Substitutions in a nanobody against a cupin barrel protein

The target is the Cupin 2 conserved barrel domain-containing protein from unclassified Chloroflexota.

Target sequence: MPGLMKKNLDAPDETMSYPDGSRAQMLALGESFVARSTLLPGWSWDTQVRRYGGGPSCPMTHREYVVSGRIRYVFDDGSEAEAQPGDHLLIPPGHRGAVIGGEPCVLLDW

Starting nanobody, numbered sequentially along the chain: QVQLVESGGGLVQVGGSLRLSCVVSGSIFSFQKVGWYRQAPGKRREMVADIDRYNKITYAGSVKGRFTISRDNAKKTSYLQMNNVKPEDTGVYYCRLDTDFEYWGQGTQVTVSS

Predicted structure:
Amino acid sequence: MPGLMKKNLDAPDETMSYPDGSRAQMLALGESFVARSTLLPGWSWDTQVRRYGGGPSCPMTHREYVVSGRIRYVFDDGSEAEAQPGDHLLIPPGHRGAVIGGEPCVLLDW
Amino acid sequence: QVQLVESGGGLVQVGGSLRLSCVVSGSIFSFQKVGWYRQAPGKRREMVADIDRYNKITYAGSVKGRFTISRDNAKKTSYLQMNNVKPEDTGVYYCRLDTDFEYWGQGTQVTVSS
């Protein structure tokens, strides 16, 4: 085999949980990684991260794909963008997310 | 439980070299941004270098060309290679890991002597 590695996000290497029950399930595959975030209605950076000691915005670049649900991003410069299922995103540092609507938002991140 | 442990600090002569290490446990290292900060007596803690999850590196202007940050994901370790050190490089060097939250090590002292 040419070095096949297989893992499943339902058996993650690490799970990060938010106070509202939202979570990110994470895997490492050699030098690469992937996460699946399940963000419940009402989830936002402000309510689930900043309120609990995180910074005013996320300092990391994200590459994301929206599997289901909808999410709004507000950036440090005041600009905004909404994302919907099927969107591929390259998100610069300085963003704050908020789930839109009554459905969970499911994201892949790598 | 996320933990960061720095090592490799000590006394170094002006113009000399020193390598700092930061071992990280309790988190997927390759997923995270790791950085080195320093604090001299009476001064604010300042960024020295960081390396993000995609291996993009940023240096403070005062160390660019002299310091090199790197990471070994298999060992969950970040390195800071300090070359051609100057007296102003004296201080406590801290490792920082960024997730949704920030985590800090306890620091390692670097003292540059003439």

All structures and binding effects here are computed estimates that only experiments could confirm.

The first variant is p.Phe31Trp/p.Phe101Tyr, and its predicted affinity falls far below that of the starting design, our reference. In the reference, binder Phe31 in CDR1 rests against target Met26 and Phe33, while Phe101 in CDR3 lies along target Val49, Tyr52, Gly53 and Gly54. The variant cannot be placed reliably on the target, so there are no new contacts to interpret. Both side chains grow, and crowding is one possible cause. The reference is kept.

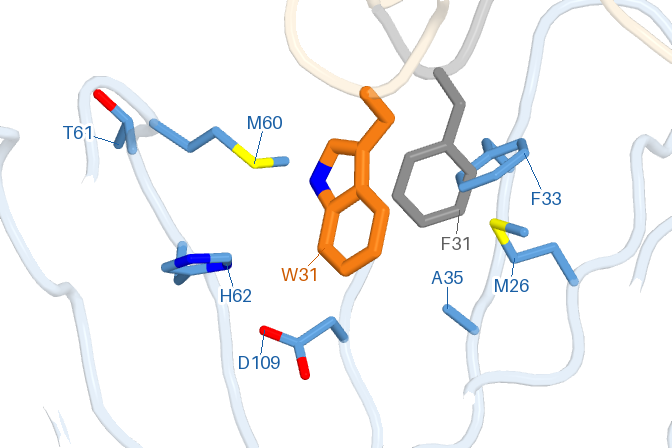
Close-up of p.Phe31Trp near target Met26, Phe33 and Ala35, with the old side chain in gray, the new one in orange and target residues in blue. Throughout, dashed lines are the polar contacts of just the one model drawn; a bond that most other predictions lack is treated as absent in the text.

According to the structural model, p.Gly26Phe/p.Tyr54Leu greatly decreases binding. Binder Tyr54 in CDR2 contacts target Phe33, Thr61, Arg63 and Trp110, and hydrogen bonds to the Trp110 backbone. Leucine, with neither ring nor hydroxyl, keeps only Thr61 and Arg63. In CDR1, Phe26 leans on target Glu14, which glycine only grazed, but this apparently does not compensate. Neither substitution is kept.

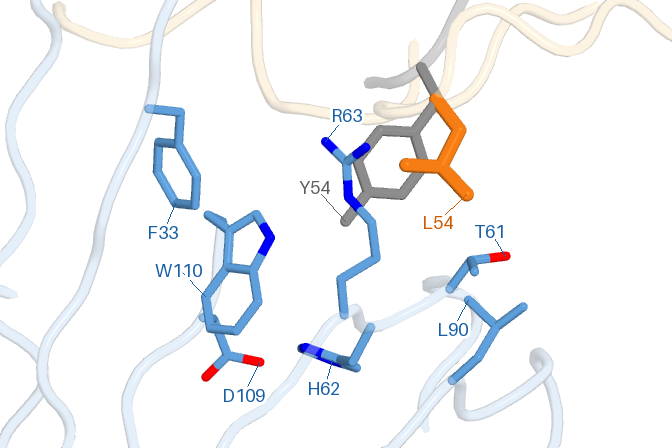
Close-up of p.Tyr54Leu near target Phe33, Thr61, Arg63 and Trp110.

Compared with the reference, p.Lys33Ile/p.Arg53Tyr produces much looser predicted binding. Binder Ile33 in CDR1 sits closer to target Pro59 and Met60 than lysine did. In CDR2, Tyr53 retains the contact with target Phe33 and adds Met60, but a neutral ring cannot reproduce the arginine's salt bridge to target Asp109. The binder also shifts on the target, perhaps because that charge pair helped position it. The reference stands.

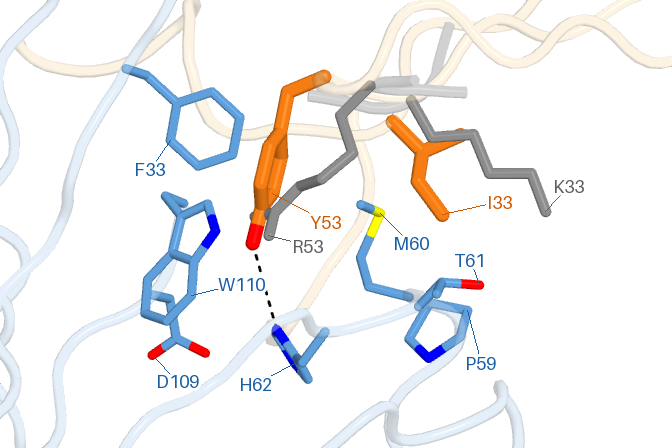
Close-up of p.Lys33Ile/p.Arg53Tyr near target Phe33, Pro59, Met60 and Asp109.

The p.Gln32Tyr/p.Thr99Tyr variant is predicted to bind more strongly. Both original binder residues merely brush target Met60. In CDR1, Tyr32 now lies against target Glu14 and hydrogen bonds to it. In CDR3, Tyr99 reaches target Met16, Met26, Met60 and His62 and hydrogen bonds to Asp109. Tyrosine seems well suited here, since its ring can nestle among flexible methionines while its hydroxyl meets a carboxylate. Binder Lys33 also gains a hydrogen bond to the target Pro59 backbone. The tyrosines share the credit, and this variant becomes the reference.

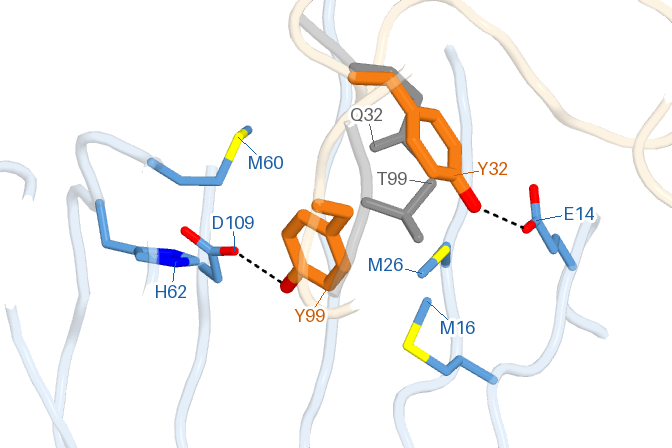
Close-up of p.Gln32Tyr/p.Thr99Tyr near target Glu14, Met16, Met26, Met60, His62 and Asp109.

Introduced into this reference, p.Ile28Phe/p.Lys33Pro produces a modelled loss in binding. Binder Ile28 in CDR1 covers target Asp13, Met26, Leu27 and Ala28 and makes a backbone hydrogen bond to Glu14. Phenylalanine reaches target Phe33 but gives up Asp13 and that bond. Pro33 stays against target Met60 without the hydrogen bond to Pro59. Binder Tyr32 also loses its bond to Glu14, and Tyr99 its contacts with Met26 and His62, which suggests that a disturbed CDR1 affects its neighbors. The pair is discarded.

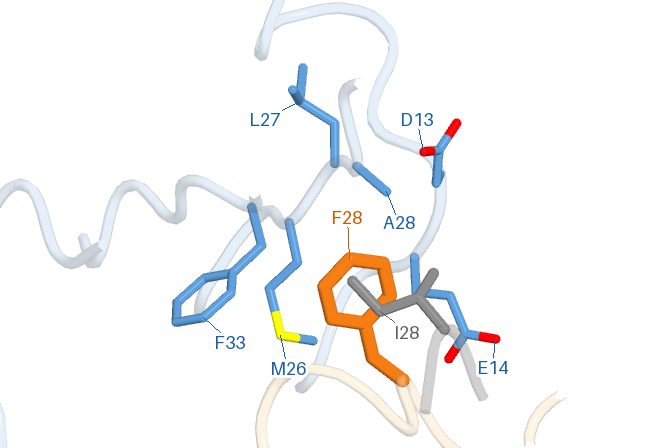
Close-up of p.Ile28Phe near target Asp13, Glu14, Met26, Leu27, Ala28 and Phe33.

For p.Ser30Glu/p.Phe101Leu, predicted affinity is sharply diminished. Binder Glu30 in CDR1, like serine, only skims the target around Ala28 and Phe33, so it adds a charge with no evident partner. Leu101 keeps target Val49 and gains Met16, but leaves Tyr52 and Gly54, and the adjacent binder Asp100 loses Met16 and Val49. A flat ring may support this end of CDR3 better than a branched chain. The reference is unchanged.

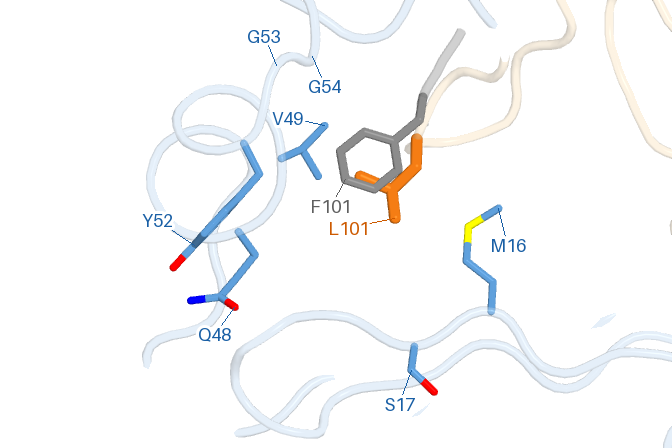
Close-up of p.Phe101Leu near target Met16, Val49, Tyr52 and Gly54.

The structural model has p.Tyr54Trp/p.Tyr99Phe decreasing binding. Binder Phe99 keeps the methionine and histidine contacts of tyrosine, but without a hydroxyl it cannot hydrogen bond to target Asp109. Trp54, like leucine before it, retains only target Thr61 and Arg63, losing Phe33 and Trp110 along with the backbone hydrogen bond. Being aromatic is probably not enough, though we cannot tell which substitution costs more. Both tyrosines stay.

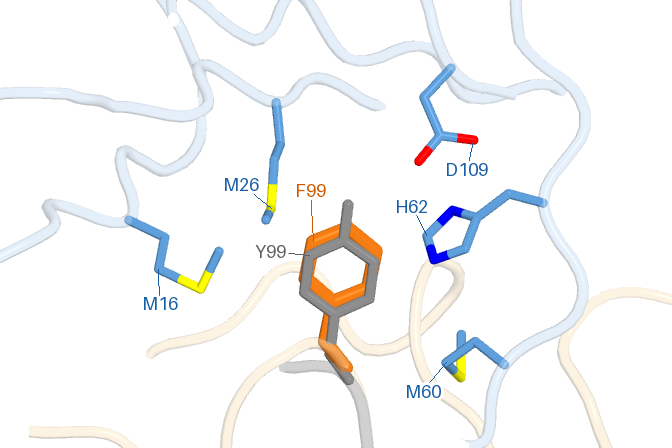
Close-up of p.Tyr99Phe near target Met16, Met26, Met60, His62 and Asp109.

Next, p.Ile28His/p.Phe31Asp gives far looser computed binding than the reference. Binder His28 preserves the backbone hydrogen bond to target Glu14 but withdraws from Asp13 and Met26. Where Phe31 touched target Met26, Phe33 and Ala35, Asp31 reaches only Phe33. These target strands present a largely nonpolar patch, which would offer polar side chains, especially a carboxylate, little in return for shedding water. Neither is adopted.

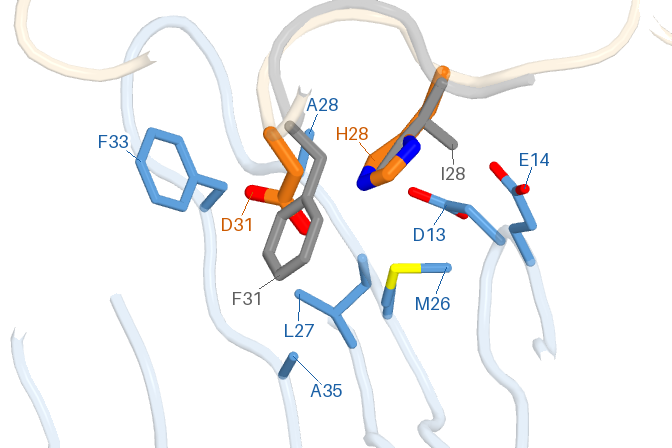
Close-up of p.Ile28His/p.Phe31Asp near target Glu14, Met26, Leu27, Phe33 and Ala35.

The p.Ile28Gly/p.Phe101Leu variant is expected to bind much less strongly. With no side chain, binder Gly28 abandons the patch around target Met26 and Leu27. It also loses the backbone hydrogen bond to Glu14, which suggests that the side chain helps hold the main chain in place. Leu101 now makes only glancing contact with target Met16. Both CDR1 and CDR3 lose nonpolar contact, and the reference remains.

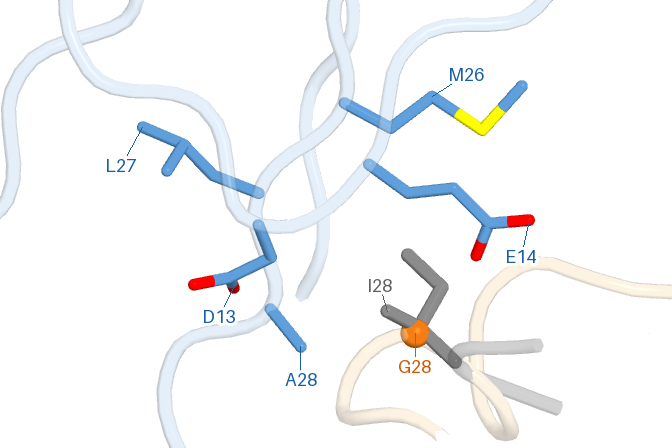
Close-up of p.Ile28Gly near target Asp13, Glu14, Met26, Leu27 and Ala28.

Placed in the reference, p.Ile28Leu/p.Lys33Leu produces essentially no net change in predicted binding. Binder Leu28 keeps the backbone hydrogen bond and most of the isoleucine's contacts, trading target Ala28 for Glu14. Leu33 gives up the hydrogen bond to target Pro59 but rests against both Pro59 and Met60. Aliphatic side chains appear acceptable at both sites, although a gain at one could mask a loss at the other. The pair is not carried forward.

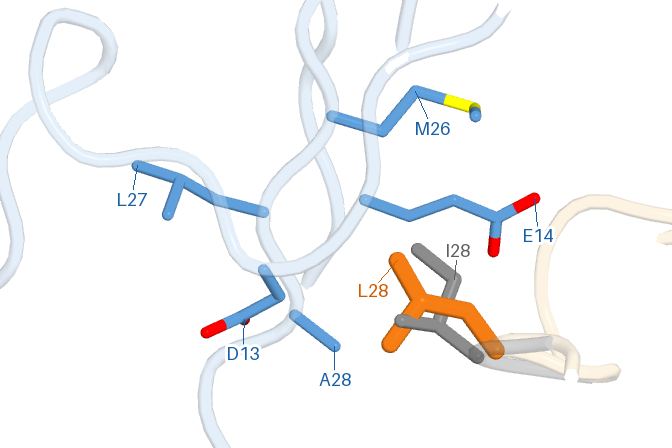
Close-up of p.Ile28Leu near target Asp13, Glu14, Met26, Leu27 and Ala28.

With p.Tyr99Trp/p.Asp100Glu, predicted affinity drops below the reference. Binder Trp99 still meets target Met26, Met60 and His62, but loses Met16 and the hydrogen bond to Asp109. Glu100 reproduces the aspartate's contacts with target Met16, Tyr18, Trp45 and Val49, including the hydrogen bond to Tyr18. The contacts therefore point toward position 99, where phenylalanine also failed to bond with Asp109, though the longer acid may contribute. We keep the reference.

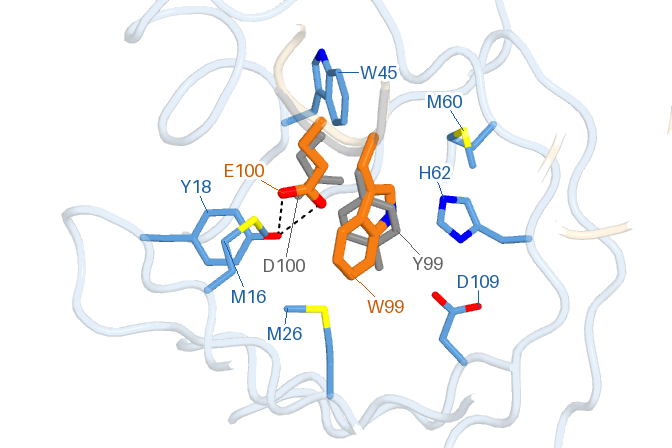
Close-up of p.Tyr99Trp/p.Asp100Glu near target Met16, Tyr18, Met26, Trp45, His62 and Asp109.

According to the model, p.Ile28Val/p.Phe31Leu increases binding. Binder Val28 keeps all of the isoleucine's contacts, including the backbone hydrogen bond to target Glu14. Leu31 retains target Met26, Phe33 and Ala35 and adds Val34. Elsewhere, binder Phe101 gains target Met16 and Tyr18, while binder Lys33 leaves Met60. Slightly smaller side chains that remain nonpolar may let CDR1 settle more closely onto the strands. Both substitutions enter the new reference.

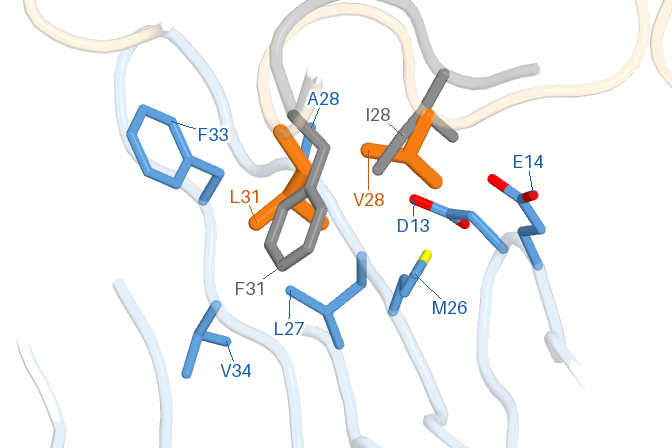
Close-up of p.Ile28Val/p.Phe31Leu near target Glu14, Met26, Leu27, Phe33 and Val34.

Relative to that reference, p.Asp98Thr/p.Asp100Ser produces tighter predicted binding. The direct contacts do not explain why: in CDR3, binder Thr98 touches target Pro59 more lightly than aspartate did, and Ser100 keeps the same neighbors and the hydrogen bond to target Tyr18. Removing negative charges from largely nonpolar surroundings may lower the cost of displacing water. Meanwhile, binder Tyr32 gains target Met26, Lys33 regains Met60, and Arg53 hydrogen bonds to the Thr61 backbone. This variant becomes the reference.

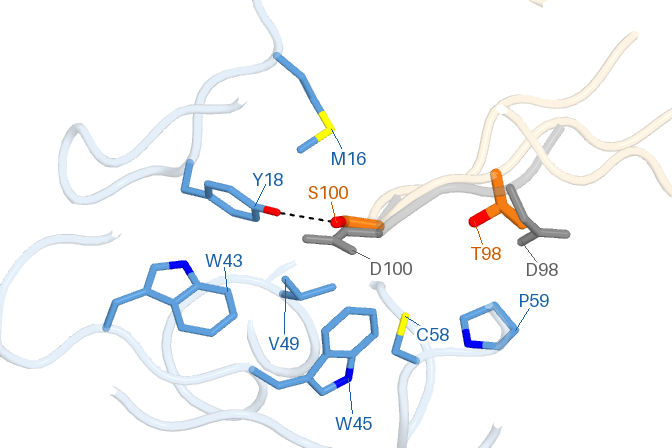
Close-up of p.Asp98Thr/p.Asp100Ser near target Met16, Tyr18, Trp45, Val49 and Pro59.

The model suggests that p.Ser100Asp/p.Phe101Trp binds less strongly. The restored binder Asp100 still hydrogen bonds to target Tyr18 but loses Met16. Trp101 keeps target Val49, exchanges Tyr18 for Met16 and Tyr52, and hydrogen bonds to the Ser17 backbone. These additions are not enough, perhaps because the charge has returned or because the larger ring strains the loop. The reference is retained.

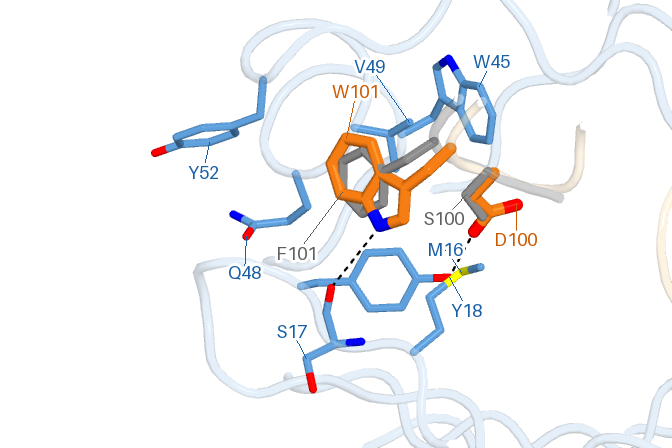
Close-up of p.Ser100Asp/p.Phe101Trp near target Met16, Ser17, Tyr18, Val49 and Tyr52.

Introducing p.Tyr32Val/p.Asp52Glu produces a large predicted loss in binding. Binder Val32 has no lasting contact with the target, so the tyrosine's interactions with Glu14 and Met26 disappear. In CDR2, Glu52 hydrogen bonds to the backbone of target Thr61, which aspartate scarcely reached. However, binder Tyr54 loses Thr61, and Leu31 loses target Val34 and Ala35. The new bond apparently cannot offset these losses, and the pair is dropped.

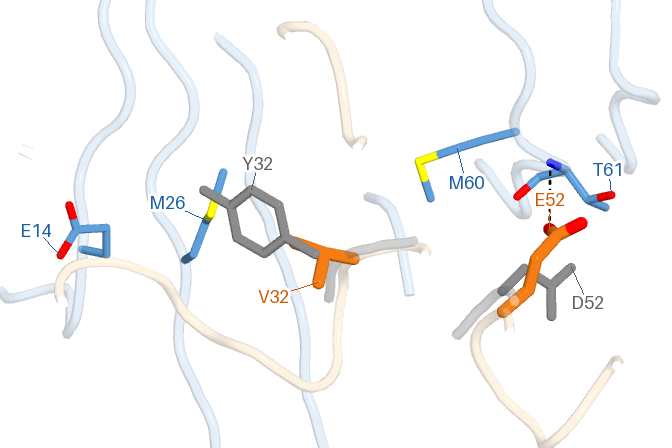
Close-up of p.Tyr32Val/p.Asp52Glu near target Glu14, Met26, Met60 and Thr61.

For p.Tyr32Phe/p.Tyr99Val, computed affinity is greatly diminished. The model finds no dependable arrangement of the complex, so we can reason only from what is removed. Neither new binder side chain has a hydroxyl to offer target Glu14 or Asp109, and valine is probably too short to fill the space among target Met16, Met26 and His62. The reference keeps its tyrosines.

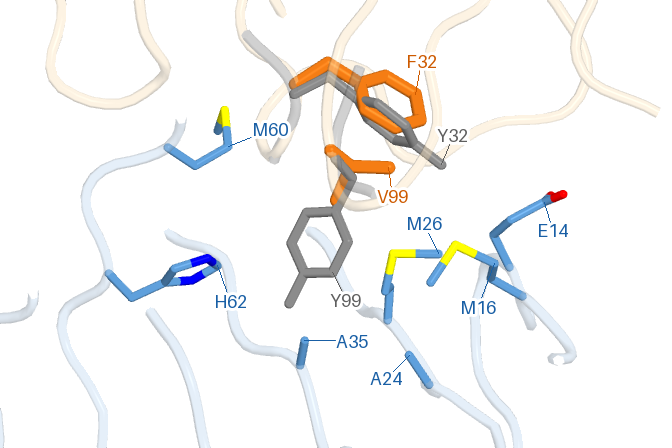
Close-up of p.Tyr32Phe/p.Tyr99Val near target Glu14, Met16, Met26 and His62.

In the structural model, p.Tyr32Asp/p.Tyr99His decreases binding severely. Binder Asp32 only grazes target Met60 and no longer engages Glu14, whose like charge may repel it. His99 contacts target Met60 and His62 but loses Met16, Met26 and the bond to Asp109. Binder Val28 also loses its backbone bond to Glu14, which now forms a salt bridge with framework Lys76. Polarity without the reach of tyrosine seems insufficient, and the reference stands.

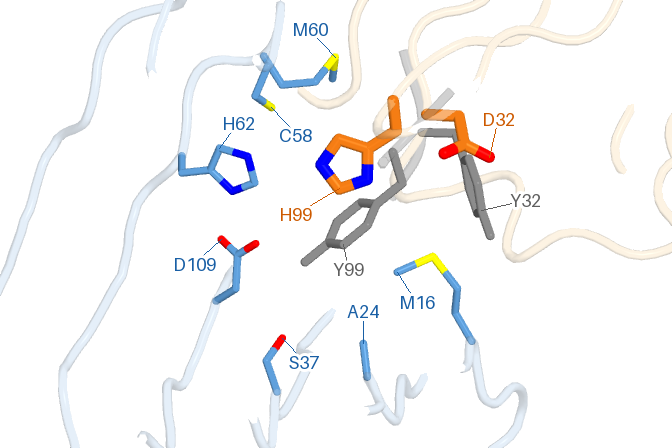
Close-up of p.Tyr32Asp/p.Tyr99His near target Met16, Met60, His62 and Asp109.

The best design overall is p.Ile28Val/p.Phe31Leu/p.Gln32Tyr/p.Asp98Thr/p.Thr99Tyr/p.Asp100Ser. It is predicted to bind far better than the starting nanobody, and its interface is modelled with confidence.

Final sequence: QVQLVESGGGLVQVGGSLRLSCVVSGSVFSLYKVGWYRQAPGKRREMVADIDRYNKITYAGSVKGRFTISRDNAKKTSYLQMNNVKPEDTGVYYCRLTYSFEYWGQGTQVTVSS

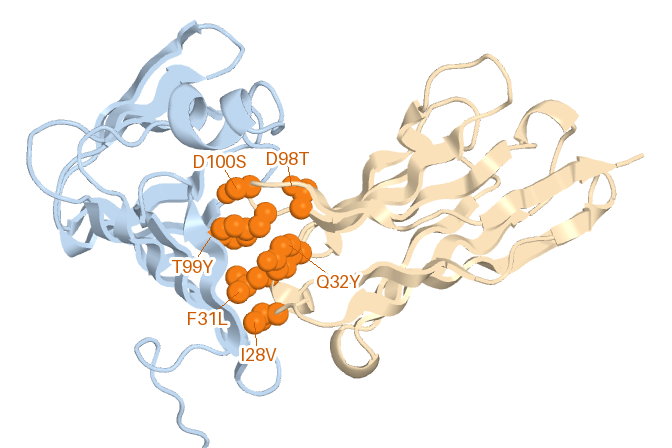
The whole final complex, with the target in pale blue, the binder in pale orange and side chains that differ from the start as orange spheres.

Because substitutions come in pairs, the preferences at single positions are inferences. In CDR1, the predictions favor modest aliphatic side chains, Val28 and Leu31, over the target's Met26, Leu27 and Phe33 patch, with the backbone bond to Glu14 intact. They favor tyrosine at binder positions 32 and 99, combining ring contact with hydrogen bonds to target Glu14 and Asp109. In CDR2, they favor keeping Arg53 for its salt bridge to Asp109 and Tyr54 for its fit against Phe33 and Trp110. In CDR3, they favor neutral Thr98, a small uncharged hydrogen-bonding residue at 100 facing target Tyr18, and Phe101 beside Val49. Binder position 33 appears to accept lysine or leucine.

The predictions argue against glycine or rings at binder position 28, tryptophan or aspartate at 31, acids at 100, and any of the tested replacements for the three interface tyrosines, Arg53 or Phe101. Overall, they favor well-sized nonpolar side chains on the target's hydrophobic patches, with hydroxyls and charges placed where they have a partner.